# Substitutions in a minibinder against FliW

The target is the flagellar assembly factor FliW from Desulfobotulus.

Target sequence: MQIETAKFGVIEVEEDKILHLPYGLAGFPGEERFVILDKEDTRPFCWLQCVDVPAIALMLMDPCLFKPDYSVDLAPVREEMGWTEEPEDDLLLYVVVRMYSEEGDNPEKEAALRLVANLVSPLLVNAEKRQAVQIVMYDTHYSYEHPVV

Starting binder sequence: GVDDFLKLNIDDPKVRLETYTVVAMVKLYFLNFIDPDDIDGPESQKKIKMFDKIMKKKFRKLRDKYGKEYPELKKAVEEYVAQ

A model of the two together, with the target as the first chain:
């Protein structure tokens, strides 16, 4: 099927690649249909594109690429979602990455470009069930703005 | 261009990730912060000039960190910053 995207124009998406997020995403609670786009020219990042809203696209990254000791207890969410048939290794874990440009109007302040990851609220994907859920880790030592590089 | 960095033979996965991430930041900046319909406008040119300084600094850090081990990376950075 074809979907509209603000960043990539009209693209072709296989219907069996559309993920259902029954709890939505933080900041977008009414949107439950997403697709992960792997654009070669922006690797190592991929994109979580909302199917129904072209302007909604979030950058994702595998956290193990920059923080190999990152650890999330998956057992509670697997039980809640009924994902006990899949081994944990078959589930995909992503974090949302954001770019900040600190271009101030102050001529004495040097501009900065930051690339940060939200390690508090990872996205867990079950490709076999075509579902995903954002895990929120309350009471964690992880940062909302962990540097990627 | 920045795609020349993707042609380098970098065998260490950490060095490869850091290099590709800096390359991707060049492309991501234009996607996120530059109006494609007004590239030649004064606002876009101001952003591009400042971005150029930022990215040259990031590539120099990459060269300083890994350039002795990867002379082809050092050469690619020196070509990029000379532009």
């Amino acid at each position: 099927m074809q979907i509209e995207t603000a960043k990539f124009g009209v693209i072709e998406v296989e219907e069996d690649k559309i993920l259902h997020l029954p709890y939505g995403l933080a900041g977008f609670p009414g949107e439950e249909r997403f697709v992960i786009l792997d654009k070669e020219d922006t690797r190592p990042f991929c994109w979580l594109q909302c199917v129904d809203v072209p302007a909604i696209a979030l950058m994702l990254m595998d956290p193990c690429l920059f923080k190999p000791d990152y650890s999330v207890d998956l057992a509670p969410v697997r039980e809640e979602m009924g994902w006990t048939e899949e081994p944990e290794d078959d589930l995909l874990l992503y974090v949302v990455v954001r770019m900040y440009s600190e271009e101030g109007d102050n001529p004495e302040k040097e501009a900065a470009l930051r690339l940060v990851a939200n390690l508090v609220s990872p996205l867990l994907v079950n490709a076999e069930k075509r579902q995903a859920v954002q895990i929120v880790m309350y009471d964690t030592h992880y940062s909302y703005e962990h540097p990627v590089v | 261009g920045v795609d020349d960095f993707l042609k380098l033979n970098i065998d260490d996965p950490k060095v490869r990730l850091e290099t590709y991430t800096v390359v991707a930041m060049v492309k991501l900046y234009f996607l996120n912060f530059i109006d494609p319909d007004d590239i030649d406008g004064p606002e876009s040119q101001k952003k591009i000039k400042m971005f150029d300084k930022i990215m040259k600094k990031k590539f120099r850090k990459l060269r300083d960190k890994y350039g002795k081990e990867y002379p082809e990376l050092k050469k690619a950075v020196e070509e990029y910053v000379a532009q």

All structures and binding effects here are computed predictions that only experiments could confirm.

(1) Q: Binder residue M50, in helix 3, rests against the target's E103 and A111. What does M50E do?

A: It is predicted to be harmless but no improvement, so the parent sequence (the best so far) stays. Glutamate keeps the A111 contact and loses E103, suggesting that touching E103 matters little.

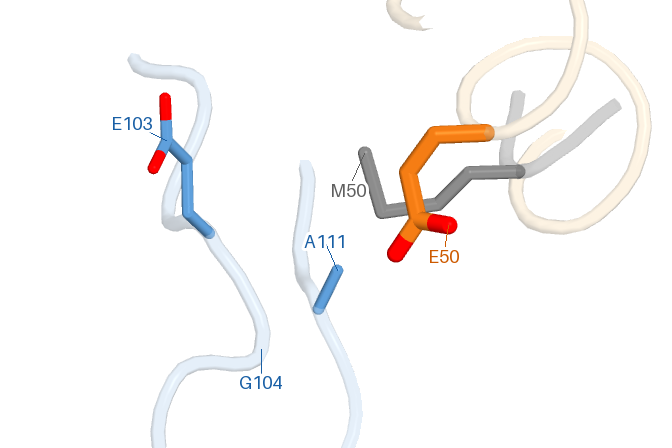
M50E near target E103, G104 and A111, with the old side chain gray, the new one orange and target residues blue. These views use one predicted model apiece and draw its polar contacts as dashes; the text follows the consensus of the predictions, so the two can differ.

(2) Q: In the binder's helix 2, L28 sits among target T42, F45, W47, M59 and M99, while N32 hydrogen-bonds to target K7. How do L28V and N32L fare?

A: The pair is predicted to strengthen binding greatly and is carried forward. V28 keeps the same neighbors, L32 trades the hydrogen bond for contact with W47, and binder L31 now reaches target K7 and F8. The helix may fit this largely hydrophobic patch better, though neither substitution can be credited alone.

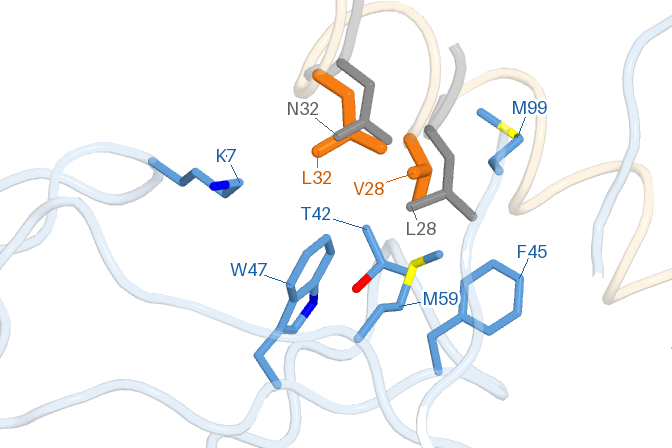
L28V and N32L with target K7, T42, F45, W47, M59 and M99.

(3) Q: Binder F33 touches target M99, and binder K58 hydrogen-bonds to the backbone of target L113. What follows from F33Y with K58E?

A: This variant is inferior by the score and is set aside. Y33 only grazes target M99 and Y100, and E58 has no lasting contact. Glutamate cannot donate lysine's hydrogen bond, which may be part of the cost.

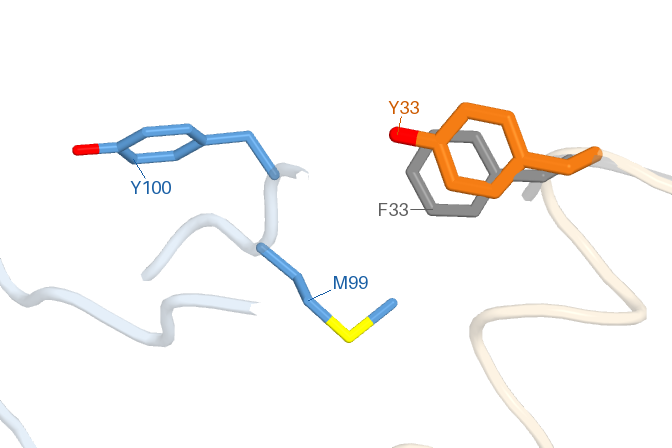
F33Y beside target M99 and Y100.

(4) Q: Binder L17 lies against target P44 and L65, and binder V28 occupies the patch around target W47. What about L17I with V28L?

A: They are predicted to weaken binding, so the parent sequence stands. I17 loses P44, and the restored leucine misses target M99. Both substitutions remain hydrophobic, which points to shape as the cause.

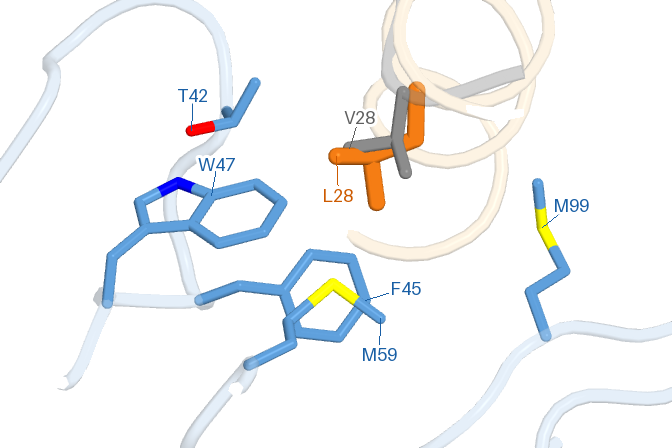
V28L among target T42, F45, W47, M59 and M99.

(5) Q: Binder K27 hydrogen-bonds to the backbone of target D41. What if K27H accompanies L17D, which replaces the leucine touching target P44 and L65?

A: The variant is predicted to bind far more weakly and is dropped. It has no reliable placement on FliW, so its contacts are unknown. Burying a charged aspartate against a nonpolar surface is one plausible problem.

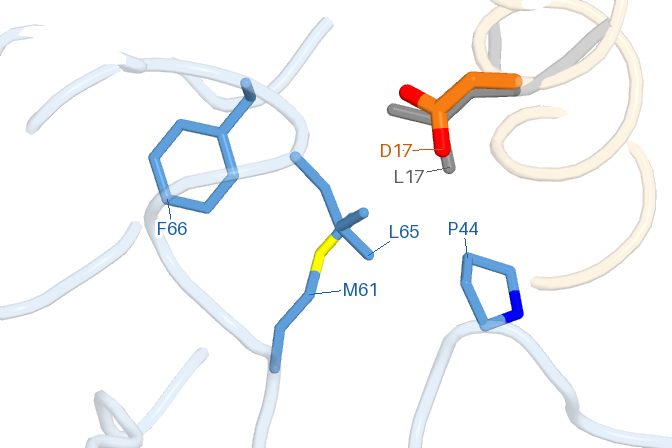
L17D, laid onto the parent's pose, near target P44, M61, L65 and F66.

(6) Q: Binder I54 covers target A111, A112 and L113, close to where binder K58 bonds to the L113 backbone. How do I54F and K58V compare?

A: They are predicted to impair binding and are not kept. F54 loses A112, V58 makes no stable contact, and binder K27 loses its bond to target D41. The ring may be too bulky here, and valine's side chain cannot hydrogen-bond.

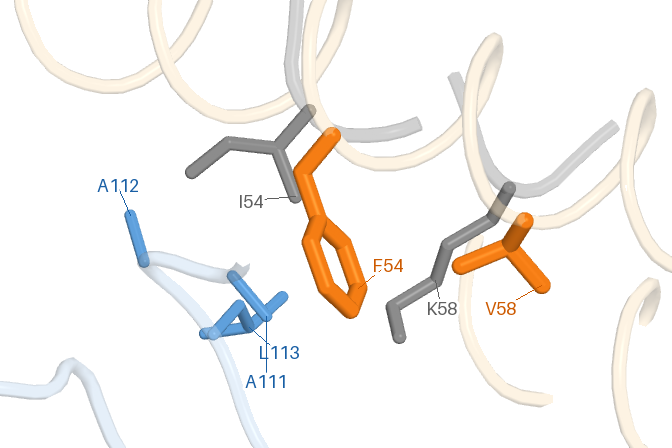
I54F and K58V with target A111, A112 and L113.

(7) Q: Binder M50 and I54 both touch target A111. What happens when I54F is paired with M50Y instead?

A: This step is also inferior by the score, leaving the parent sequence in place. Y50 moves to target D105, N106 and P107, while F54 again loses target A112. Binder M25 loses target L113 in both I54F variants, hinting that the ring pushes the surfaces apart.

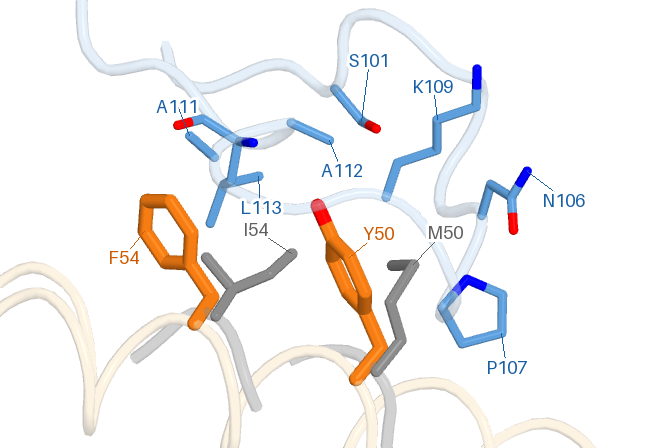
M50Y and I54F near target N106, P107, A111, A112 and L113.

(8) Q: Binder S44, in helix 3, makes no consistent contact with FliW. Does S44N matter?

A: Predicted binding is essentially unchanged, and the substitution is not adopted. Asparagine also stays off the target, so this polar exchange probably has little to disturb.

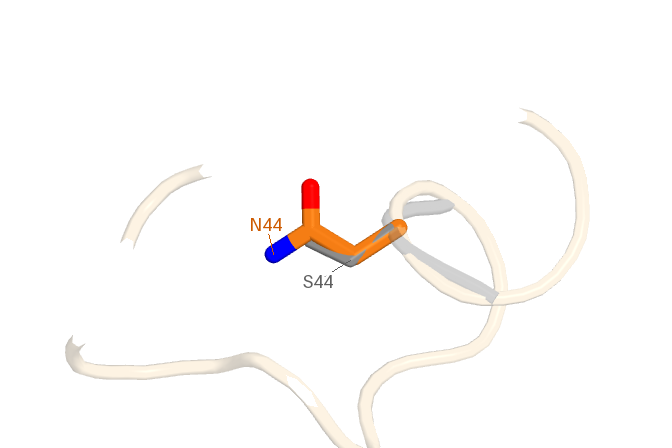
S44N, with no target residue close enough to draw.

(9) Q: Binder M25 nestles against target M99, L113 and L115, and binder V28 against the patch around target W47. What do M25Y and V28I do?

A: They are predicted to be very harmful and are discarded. No dependable bound arrangement emerges. Both side chains grow, so crowding at the center of the interface is a reasonable guess.

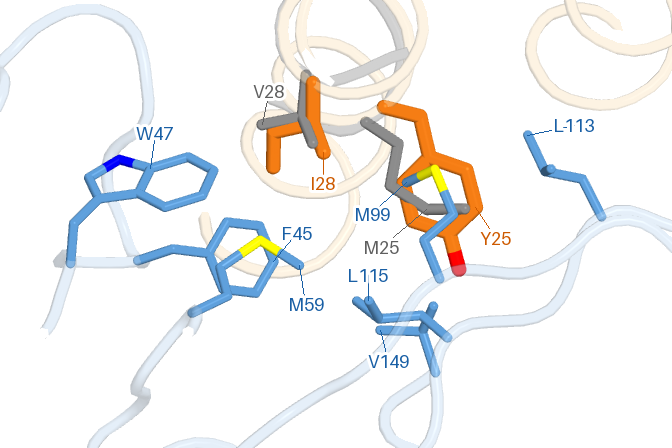
M25Y and V28I with target F45, W47, M59, M99, L113 and L115.

(10) Q: Binder T21 meets target F45 and V149, one helical turn from M25 and its target partners M99, L113 and L115. How does T21Y with M25I fare?

A: The pair is predicted to weaken binding, and the parent sequence remains. Y21 adds target P44 and M61, but I25 merely brushes M99 and L113, and binder K27 and K58 lose their backbone hydrogen bonds. The added contacts apparently cannot offset those losses.

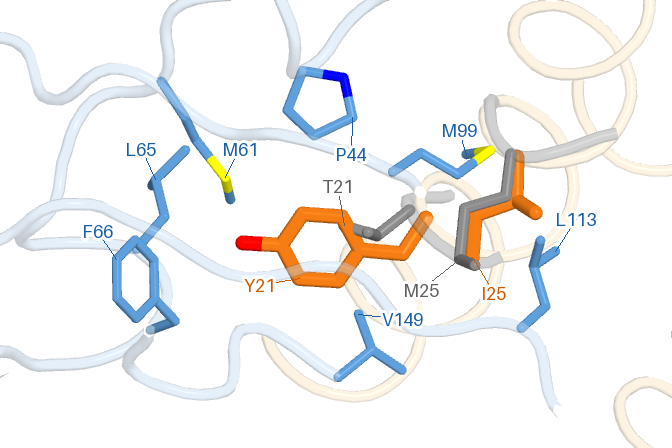
T21Y and M25I near target P44, M61, M99, L113 and V149.

(11) Q: Binder M25 and F33 both lean on target M99. What is the effect of M25L with F33Y?

A: This variant is predicted to bind more weakly and is left behind. Y33 retains M99, while L25 touches target F45 and L115 but gives up M99 and L113. Methionine's flexible, unbranched chain may span this surface better than leucine or isoleucine.

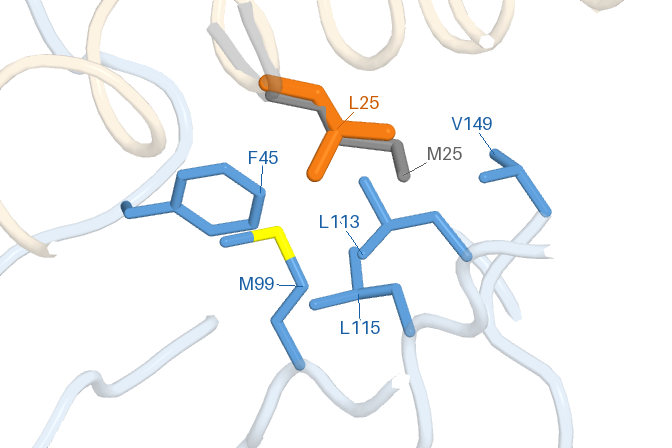
M25L among target F45, M99, L113, L115 and V149.

(12) Q: Binder A24 sits against target T42 and F45. What does A24M bring?

A: It is predicted to be harmful, so alanine stays. Methionine adds target R43 and P44, but binder L17, T21 and M25 lose target P44, F45 and L115, respectively. The longer side chain probably acts as a wedge under the helix.

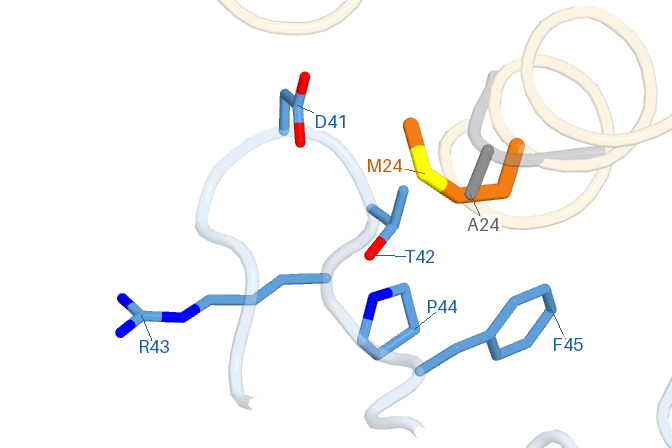
A24M beside target D41, T42, R43, P44 and F45.

(13) Q: Binder Y29 contacts target M99 and L113, and binder I54 lies along target A111, A112 and L113. What about Y29A with I54V?

A: The result is far superior by the score and becomes the parent sequence. A29 still touches L113, and V54 keeps isoleucine's partners. Binder F33 gains target S101, and binder M55 gains target L113. Smaller side chains may let both helices settle closer, though the two effects cannot be separated.

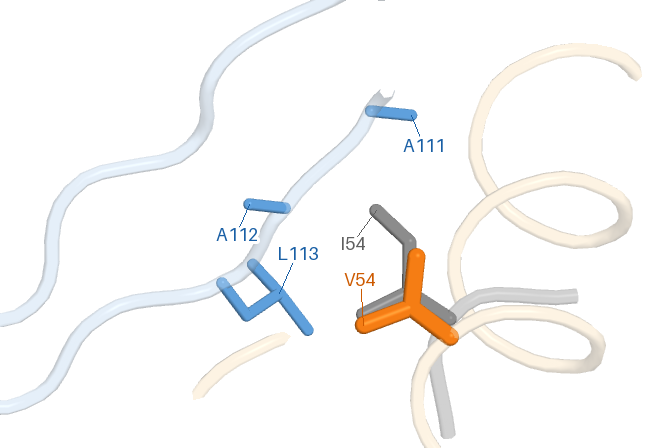
I54V with target A111, A112 and L113.

(14) Q: Binder K27 bonds to the backbone of target D41, and binder A29 touches target L113. What follows from K27Y and A29D?

A: They are predicted to impair binding severely and are rejected. The binder cannot be placed with confidence. A charge beside nonpolar L113 could be responsible, as could removing lysine's hydrogen bond.

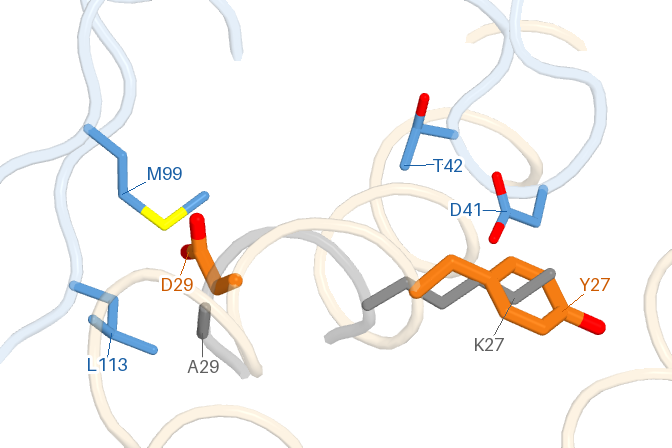
K27Y and A29D, laid onto the parent's pose, near target D41, T42, M99 and L113.

(15) Q: Binder F33 now rests on target M99 and S101, while binder K27 retains its bond to target D41. How do K27H and F33A fare?

A: By the score they are far inferior, and the parent sequence holds. H27 touches D41 without the hydrogen bond, A33 falls out of contact, and binder L32 loses target W47. Losing both a polar anchor and an aromatic surface likely loosens the interface.

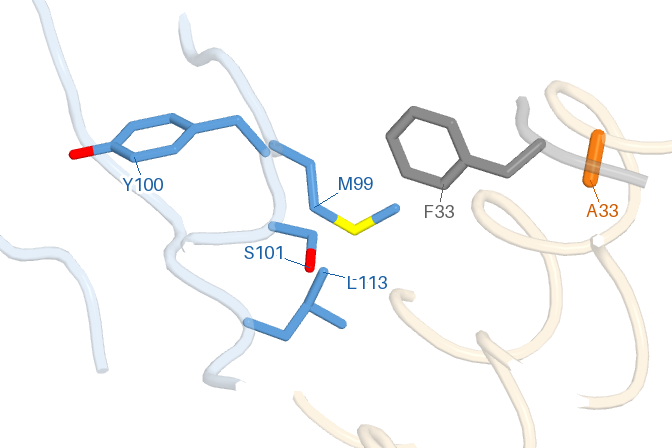
F33A near target M99, Y100, S101 and L113.

(16) Q: Binder V22, in helix 2, has no persistent contact with FliW. What does V22L do?

A: It is predicted to improve binding and is kept. L22 only skims target V149, while binder L17 gains target M61 and F66. A small shift of the helix may be responsible, since the direct contact explains little.

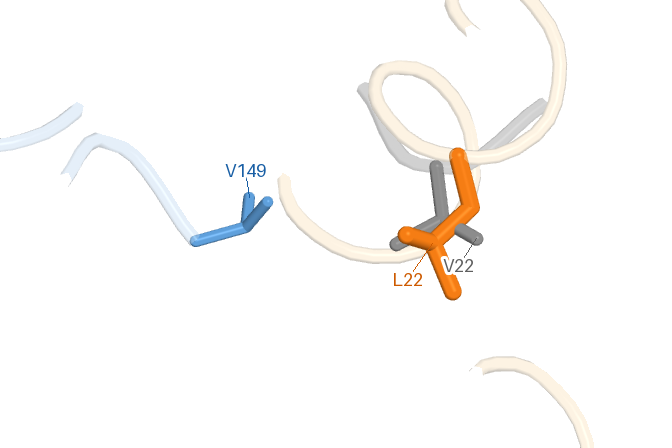
V22L beside target V149.

The best design overall carries V22L, L28V, Y29A, N32L and I54V. Its interface is confidently modelled, and it is predicted to bind far more tightly than the start.

Final sequence: GVDDFLKLNIDDPKVRLETYTLVAMVKVAFLLFIDPDDIDGPESQKKIKMFDKVMKKKFRKLRDKYGKEYPELKKAVEEYVAQ

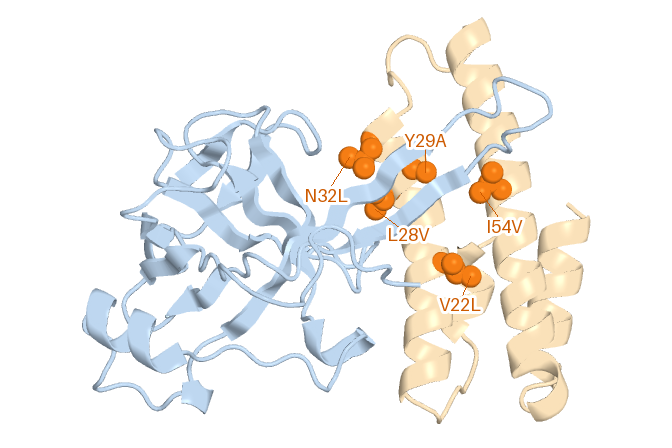
The final complex, with the target pale blue, the binder pale orange and side chains that differ from the start as orange spheres.

What does FliW want from a binder? The predictions favor a closely fitted hydrophobic face on helix 2. That means leucine at 17 against target P44, M61, L65 and F66, a small alanine at 24 against target T42 and F45, and flexible methionine at 25 across target M99, L113 and L115. They also favor compact valine at 28 by target W47, leucine at 22, and alanine at 29, leucine at 32 and phenylalanine at 33, which all touch target M99 in the final model.

On helix 3, they favor valine at 54 along target A111 to L113. Binder lysines supply the polar links: K27 and K58 hydrogen-bond to the target backbone at D41 and L113, and K57, never varied, forms a salt bridge with target E110.

The predictions disfavor extra bulk at binder positions 21, 24, 25, 28 and 54, aspartate at 17 or 29, and replacing M25, K27, F33 or K58. Apart from A24M, these warnings come from paired substitutions, so each position's share remains uncertain.